# Side-chain substitutions in a minibinder against a Veillonella nucleotidyltransferase domain protein

The starting design is a helical minibinder of 65 residues that cannot be placed reliably on its target, a polymerase beta nucleotidyltransferase domain-containing protein from Veillonella. Every structure and binding outcome described here is computed rather than measured.

Target sequence: MVKFNTSQKEITLEEIQNITTPLFKKYGFKSAYLFGYYASNTTIIDIDIEFMVEDSDKTEELDMLDWYDMIDDFEHTLQLPCQITDIDILKSDNHNYLKKKYYDKSILIYKEN

Starting design: GPKKKLTAKQLTEFVLRFVADFVDAGEPVPSEADLPRLLRDASQYDVKPDDVIKAFRHARKLALR

A model of the two together, with the target as the first chain:
Amino acid sequence: MVKFNTSQKEITLEEIQNITTPLFKKYGFKSAYLFGYYASNTTIIDIDIEFMVEDSDKTEELDMLDWYDMIDDFEHTLQLPCQITDIDILKSDNHNYLKKKYYDKSILIYKEN
Amino acid sequence: GPKKKLTAKQLTEFVLRFVADFVDAGEPVPSEADLPRLLRDASQYDVKPDDVIKAFRHARKLALR
């Protein structure tokens, strides 16, 4: 079992998945991946939990207030800071500095039925 | 005419481009001190300043890892 040591608390991959699965379903995402330091086996991670998501028609229509209210919902439920980013943005050539993130090992943690 | 409204994804892309311009130029990742410039650039769109600030803080965190 992989454990993550953050500045705020330790949490396992299984705990992240169990806590966030109903949230990804509630908001209607097609899929979600854990990525970045939390998806890799690095021992120096003390940063936000990072999710990469595939939007649905429903989640594409979220405005900024709804989007950041959603992130607050995740952070409140996890009791850890997190980021949620659309997979298309992370893969974009327009943001070359982000390409390392999506080359990092990612772990599928949610897929809609 | 009226200013264009942005979706959350479009505003995120705009703010990430602002950050990327610093990184592409080899400059430090922008800080809270750079917000006045970002907010001025964002004023071309129908967006709330608070939403721009939230998007910036997340974009900055992404760039700093």
């Amino acid at each position: 079992m992989v454990k993550f040591n953050t500045s705020q608390k330790e949490i396992t991959l299984e705990e992240i998945q169990n806590i966030t699965t109903p949230l990804f379903k509630k908001y209607g995402f097609k899929s979600a991946y854990l990525f970045g330091y939390y998806a890799s086996n690095t021992t120096i991670i003390d940063i936000d939990i990072e999710f990469m998501v595939e939007d649905s028609d429903k989640t594409e229509e979220l405005d900024m207030l709804d989007w950041y209210d959603m992130i607050d919902d995740f952070e409140h439920t996890l009791q850890l800071p997190c980021q949620i980013t659309d997979i298309d943005i992370l893969k974009s050539d327009n943001h070359n500095y982000l390409k390392k993130k999506y080359y990092d090992k990612s772990i599928l943690i949610y897929k809609e039925n | 005419g009226p200013k264009k409204k942005l979706t959350a994804k479009q505003l995120t892309e705009f703010v990430l481009r602002f950050v990327a311009d610093f990184v592409d130029a080899g400059e430090p990742v922008p800080s809270e001190a750079d917000l006045p410039r970002l907010l001025r650039d964002a004023s071309q769109y129908d967006v709330k300043p608070d939403d721009v600030i939230k998007a910036f803080r997340h974009a900055r965190k992404l760039a700093l890892r």

Each mutant is made from and compared with the template, meaning the best design so far. Substitutions always refer to the binder.

## 1. Leu62His

Where does Leu62His, in helix 3, stand relative to the starting design in predicted binding?

Prediction: Behind it, so the starting design remains the template. Neither version has a dependable pose, so contacts cannot explain the difference.

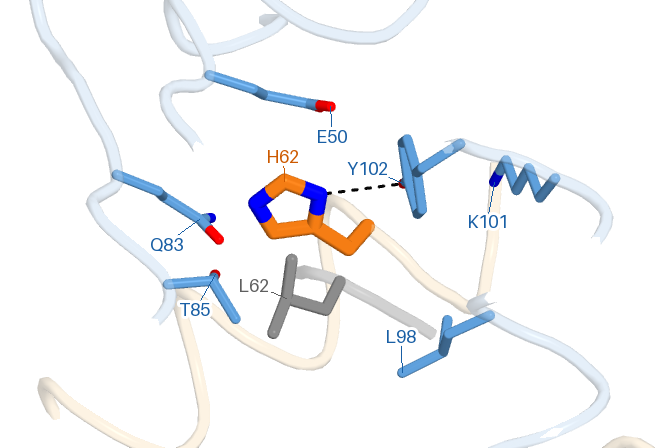
Leu62His, with the old side chain gray, the new one orange, and target residues including Glu50, Leu98 and Tyr102 blue. Here and below, any dashes link polar atoms that lie close in one sampled model; the text follows the consensus of the predictions, so the two can differ.

## 2. Lys9Arg/Lys54His

Is Lys9Arg/Lys54His expected to increase affinity for the target?

Prediction: No, a decrease is expected, and neither substitution is kept. Arginine preserves the positive charge in helix 1, while histidine largely removes one in helix 3. The binder's placement stays uncertain, and the two effects cannot be separated.

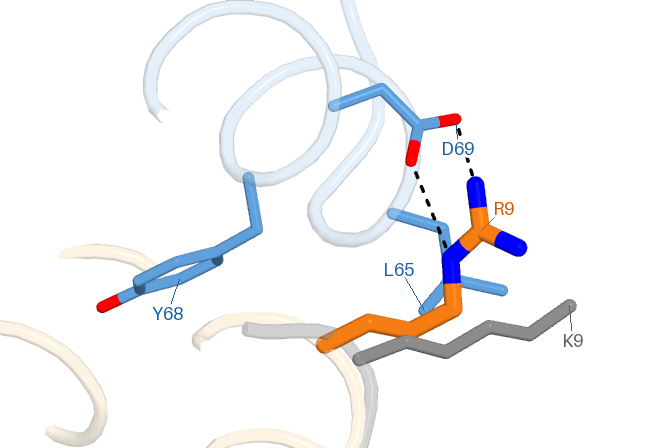
Lys9Arg with target Leu65, Tyr68 and Asp69, the old binder laid onto the new pose.

## 3. Glu13His/Leu62Gln

How does Glu13His/Leu62Gln change predicted affinity?

Prediction: It probably lowers it, and the template stays. Helix 1 loses a negative charge and helix 3 trades a hydrophobic side chain for a polar one, but there is still no trustworthy interface to interpret.

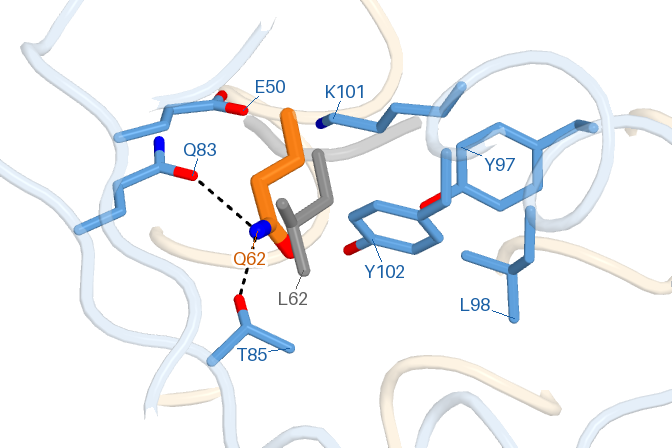
Leu62Gln with target residues including Glu50, Tyr97, Leu98 and Tyr102.

## 4. Arg17Asp

If Arg17Asp were made, would modelled binding suffer?

Prediction: No, it would improve greatly, and this mutant becomes the template. The binder now takes a well-defined position, with Asp17 in helix 1 hydrogen bonding to target His95. A short, negatively charged acceptor plausibly suits this loop histidine better than a long, positive arginine does.

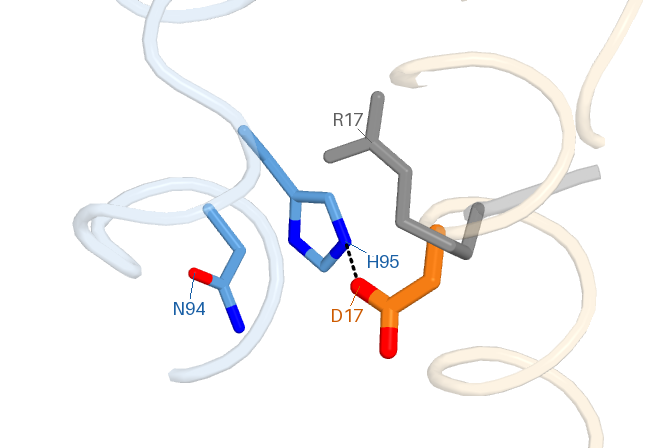
Arg17Asp with target Asn94 and His95.

## 5. Leu62Tyr

Is Leu62Tyr a predicted improvement over the template?

Prediction: No, it is a large step backward, and leucine stays. Binder Leu62 only grazes target Glu50, Thr85, Leu90, Leu98 and Lys101. Tyrosine lies against target Thr85 and Tyr102 and hydrogen bonds to Thr85. These closer contacts do not explain the loss, though the rigid ring may be awkward to accommodate.

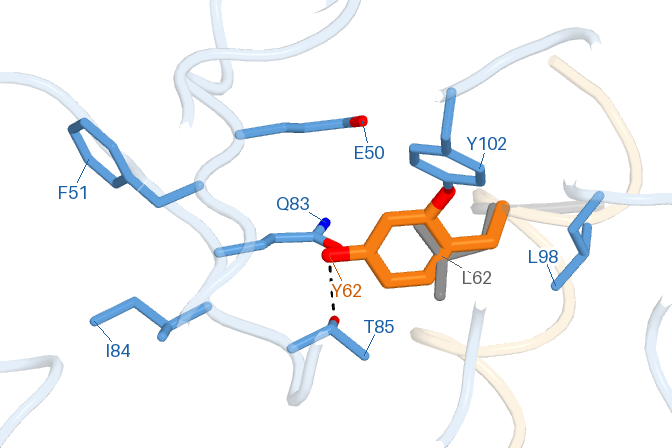
Leu62Tyr with target residues including Glu50, Thr85 and Tyr102.

## 6. Val23Glu

Where does Val23Glu stand against the template in computed binding?

Prediction: Far behind, so it is dropped. Val23 in binder helix 1 rests against target Tyr97, whereas the glutamate mutant has no reliable pose. Replacing a nonpolar contact on an aromatic ring with a charge that prefers water is a likely cause.

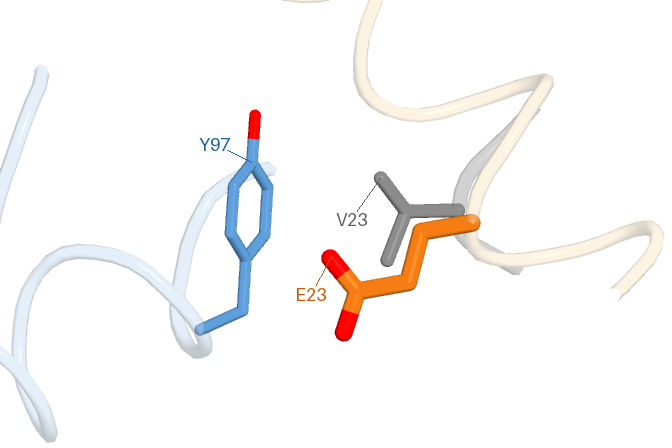
Val23Glu with target Tyr97.

## 7. Leu16Phe

Is Leu16Phe expected to increase affinity?

Prediction: Yes, an increase is expected, and Phe16 joins Asp17 in the template. Leu16 in helix 1 contacts target His95 and Leu98 and has a backbone hydrogen bond to Tyr97. Phenylalanine keeps Leu98 and trades the others for target Thr85 and Ile89, suggesting that its ring covers this largely hydrophobic patch better. Elsewhere, binder Asp51 gains contact with target Tyr68, and binder His58 loses its hydrogen bond to target Thr85.

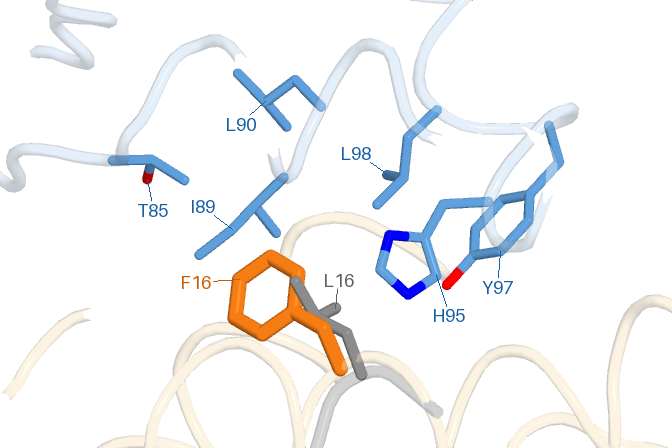
Leu16Phe with target residues including Thr85, Ile89, His95 and Leu98.

## 8. Lys9Asn

How does Lys9Asn change modelled affinity?

Prediction: It probably lowers it sharply, so lysine stays. Lys9 in helix 1 lies along target Glu60, Asp86 and Asp88, forming salt bridges with Glu60 and Asp88. With asparagine the binder's placement becomes uncertain, presumably because a short, neutral amide cannot bridge this acidic cluster.

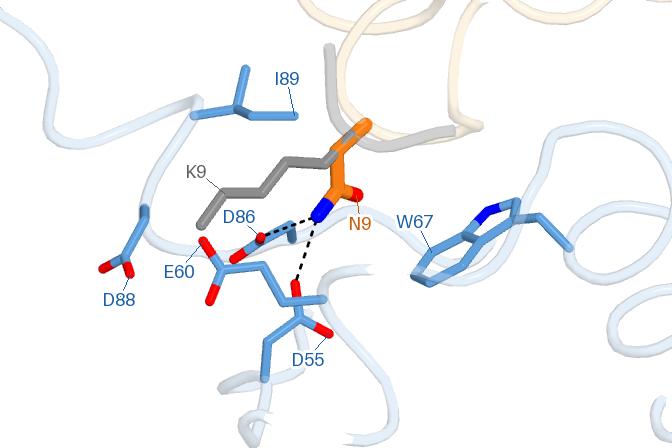
Lys9Asn with target residues including Glu60, Asp86 and Asp88.

## 9. Ala55Val/Arg65Gln

If Ala55Val/Arg65Gln were made, would predicted binding suffer?

Prediction: No, it would improve, and both substitutions enter the template. In helix 3, Ala55 brushes target Tyr68, and valine adds a light touch on Met64. At the binder's C-terminus, glutamine gives up the salt bridge between Arg65 and target Glu50 but keeps the backbone hydrogen bond to Lys101. It also meets target Tyr37 and hydrogen bonds to Tyr102.

Binder Ala20 and Asp51 lose their contacts with target Tyr97 and Tyr68, respectively. The glutamine's new partners may outweigh the losses, but neither substitution is tested alone, so the gain belongs to the pair.

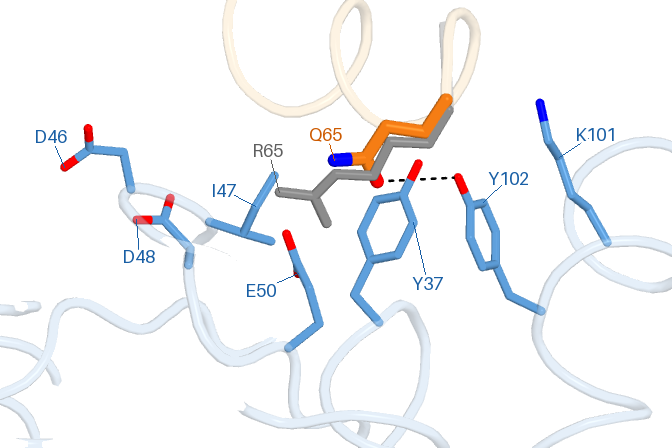
Arg65Gln with target residues including Tyr37, Glu50, Lys101 and Tyr102.

## 10. Asp51Glu

Does Asp51Glu improve on the template in computed binding?

Prediction: No, it is about on par, and Asp51 stays. Either acid at this helix 3 position leans on target Met64. Binder Val55 also settles against that methionine in the mutant, without evident benefit.

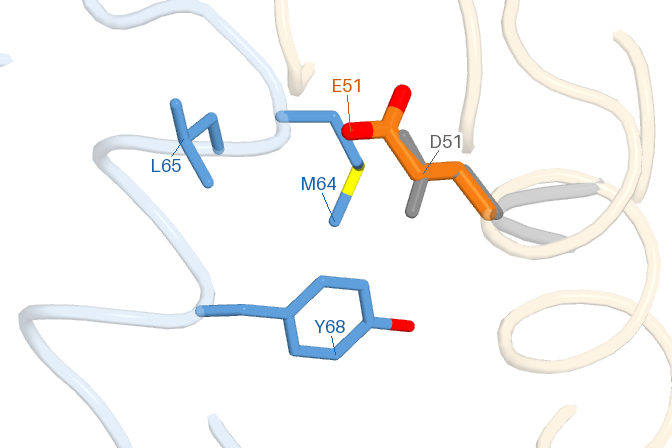
Asp51Glu with target Met64, Leu65 and Tyr68.

## 11. Leu62Val

Where does Leu62Val stand relative to the template in predicted binding?

Prediction: Behind it, so it is not kept. In this template, Leu62 nestles against target Phe35 and Tyr102, with a backbone hydrogen bond to Tyr102. Valine still touches Tyr102 but misses Phe35, and the backbone bond moves to target Lys101. Binder His58 also stops packing against target Glu50. Valine seems too short here, and its branching near the backbone is less suited to a helix.

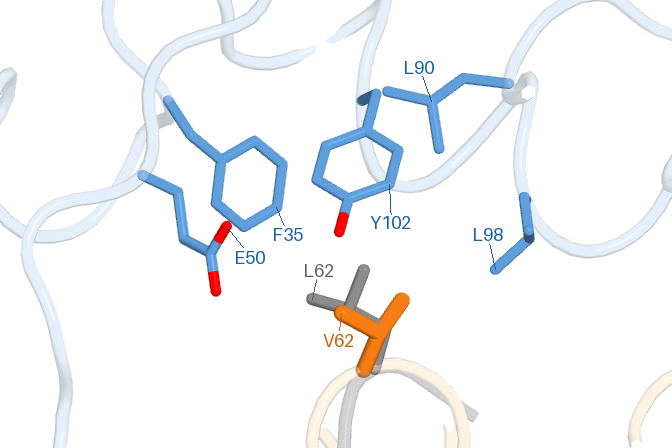
Leu62Val with target residues including Phe35, Glu50 and Tyr102.

## 12. Leu62Glu

Is Leu62Glu expected to increase affinity?

Prediction: No, a large decrease is expected, and the template is unchanged. Glutamate loses leucine's contacts with target Phe35 and Tyr102, shifts the backbone bond to Lys101, and brings a negative charge close to target Glu50. Repulsion probably compounds the lost hydrophobic packing. Binder Val55 gains packing against target Met64, while binder His58 and Gln65 lose theirs against target Glu50 and Tyr37, respectively.

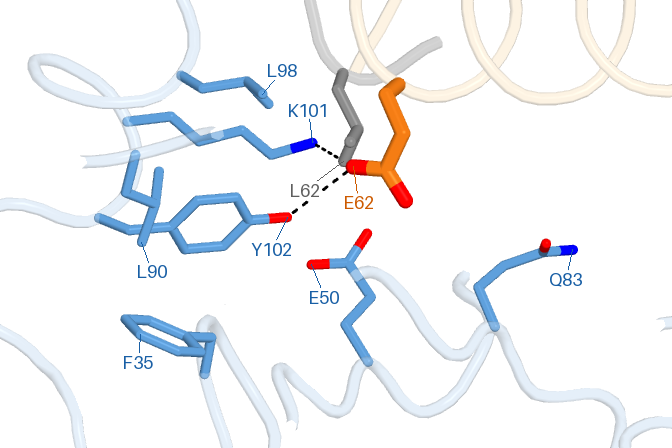
Leu62Glu with target residues including Phe35, Glu50, Lys101 and Tyr102.

## 13. Lys54Ala

How does Lys54Ala change computed affinity?

Prediction: It probably leaves it about the same, and the template retains lysine. Lys54 in helix 3 lies against target Tyr68, which alanine hardly reaches. That contact therefore appears to contribute little.

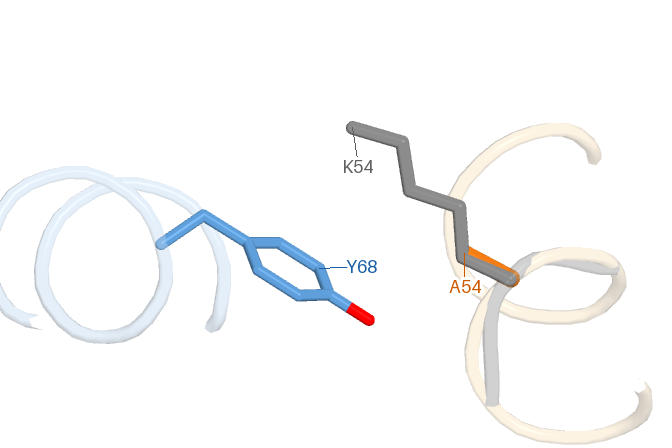
Lys54Ala with target Tyr68.

## 14. Gly1Met

If Gly1Met were made, would modelled binding suffer?

Prediction: No, it would hold roughly steady, and Gly1 stays. Neither residue at the tip of the binder's N-terminal loop makes lasting contact with the target, so the added side chain apparently has nothing to engage.

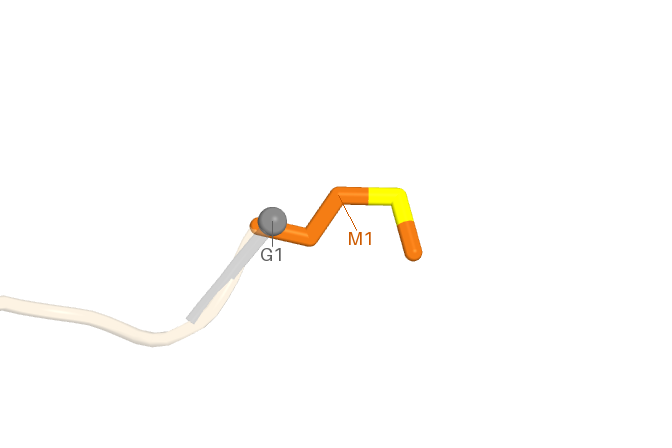
Gly1Met, with no target residue near enough to be drawn.

## 15. Thr12Ile/Leu62Val

Is Thr12Ile/Leu62Val a predicted improvement over the template?

Prediction: No, it is a large step backward, and both are dropped. In helix 1, Thr12 contacts target Ile89, whereas isoleucine meets Trp67. Val62 lacks leucine's hold on target Phe35 and Tyr102, only skimming Glu50, Leu98, Lys101 and Tyr102.

Binder Ala8 and Ala20 newly touch target Asp63 and Tyr97, respectively, and binder Asp21 hydrogen bonds to target Asn94, suggesting a shifted pose. Since Leu62Val alone costs less, Thr12Ile seems to add harm in this combination.

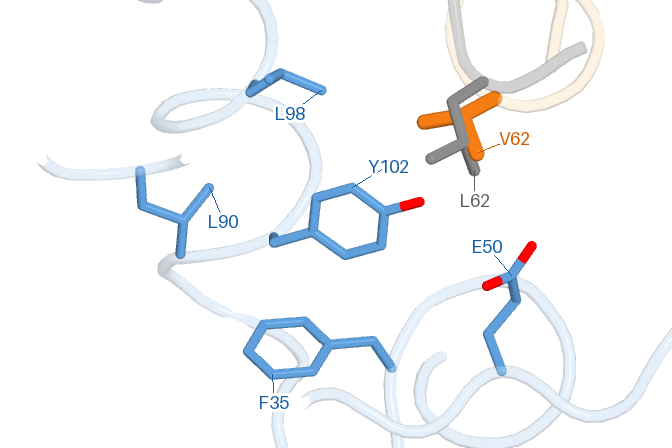
Leu62Val with target Phe35, Glu50, Leu90, Leu98 and Tyr102.

## 16. Val19Arg/Ala20Leu

Where does Val19Arg/Ala20Leu stand against the template in modelled binding?

Prediction: Far behind, and the template stays. In helix 1, Val19 lightly touches target Tyr97 and Ala20 sits against target His95. The mutant cannot be placed with confidence. Larger side chains may crowd this stretch of the target, although either substitution could be responsible.

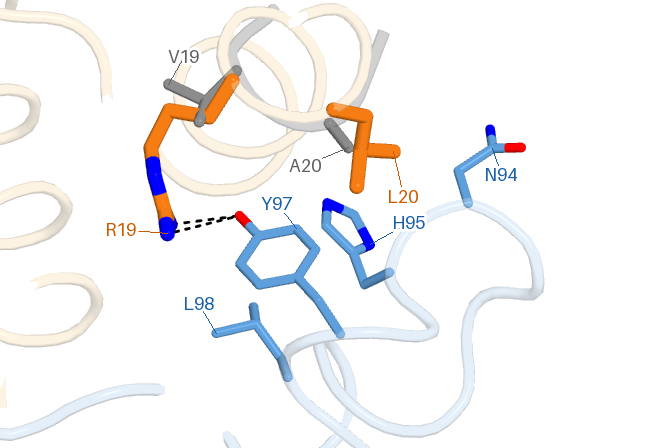
Val19Arg/Ala20Leu with target Asn94, His95, Tyr97 and Leu98.

## 17. Thr7His

Is Thr7His expected to increase affinity?

Prediction: No, a steep decrease is expected, so threonine stays. Thr7, in the loop just before helix 1, contacts target Glu61, and with histidine the pose becomes unreliable. Threonine often caps the start of a helix, so histidine might disturb the binder's local shape, or it may simply fit poorly.

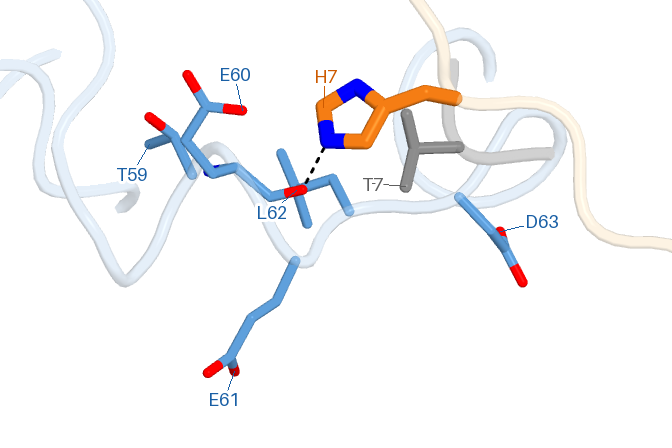
Thr7His with target residues including Glu60, Glu61 and Asp63.

## 18. Leu62Val/Ala63Thr

How does Leu62Val/Ala63Thr change predicted affinity?

Prediction: It probably lowers it, and the pair is not kept. Val62 loses leucine's contacts with target Phe35 and Tyr102, making only a backbone hydrogen bond to Lys101. Thr63 preserves alanine's contact with target Tyr97 and adds its own backbone bond to Lys101.

Binder Phe16 and Ala20 pick up target His95 and Tyr97, respectively, while binder His58 trades packing against target Glu50 for a hydrogen bond to Thr85. The outcome resembles that of Leu62Val alone, so threonine appears to offer no rescue.

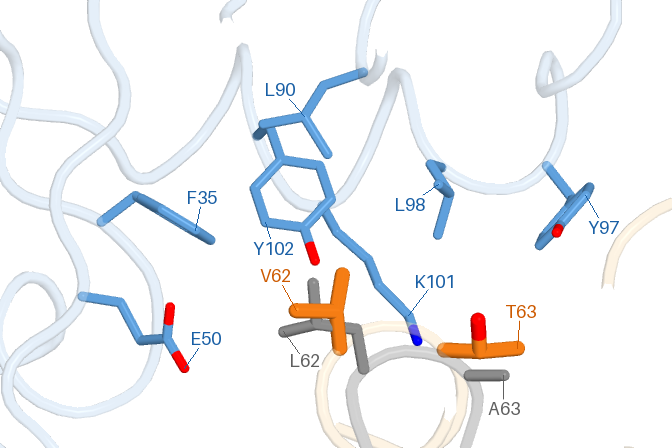
Leu62Val/Ala63Thr with target residues including Phe35, Tyr97, Lys101 and Tyr102.

## What this target wants from a binder

The best design of the series is mutant 9, which carries Leu16Phe/Arg17Asp/Ala55Val/Arg65Gln. It is predicted to bind far better than the starting design, with a confidently modelled interface.

Final design: GPKKKLTAKQLTEFVFDFVADFVDAGEPVPSEADLPRLLRDASQYDVKPDDVIKVFRHARKLALQ

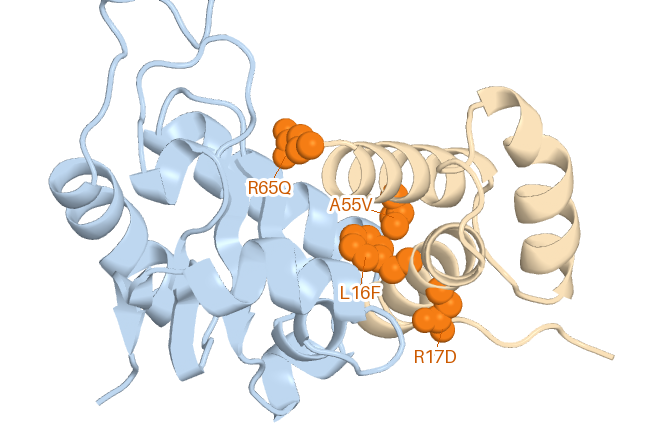
The whole final complex, with the target pale blue, the binder pale orange, and side chains that differ from the start as orange spheres.

Along binder helix 1, the predictions favor a long, positive side chain at position 9 for target Glu60 and Asp88, an aromatic ring at 16 for target Ile89 and Leu98, aspartate at 17 for target His95, and a nonpolar residue at 23 for target Tyr97. They also favor keeping Thr7 and, on the weaker evidence of paired substitutions, Thr12, Val19 and Ala20.

In helix 3, they favor a medium-sized hydrophobic side chain at position 62, against target Phe35 and Tyr102, where leucine leads every alternative tried. Binder Val55 and the terminal Gln65 are favored together. Positions 1, 51 and 54 appear tolerant of the single substitutions made there.

The predictions argue against arginine at binder position 17, histidine at 7, a short neutral residue at 9, a negative charge at 23 or 62, and shorter, bulkier or polar replacements for Leu62. Extra contacts alone are a poor guide, since several mutants gain hydrogen bonds and still fall behind in predicted binding.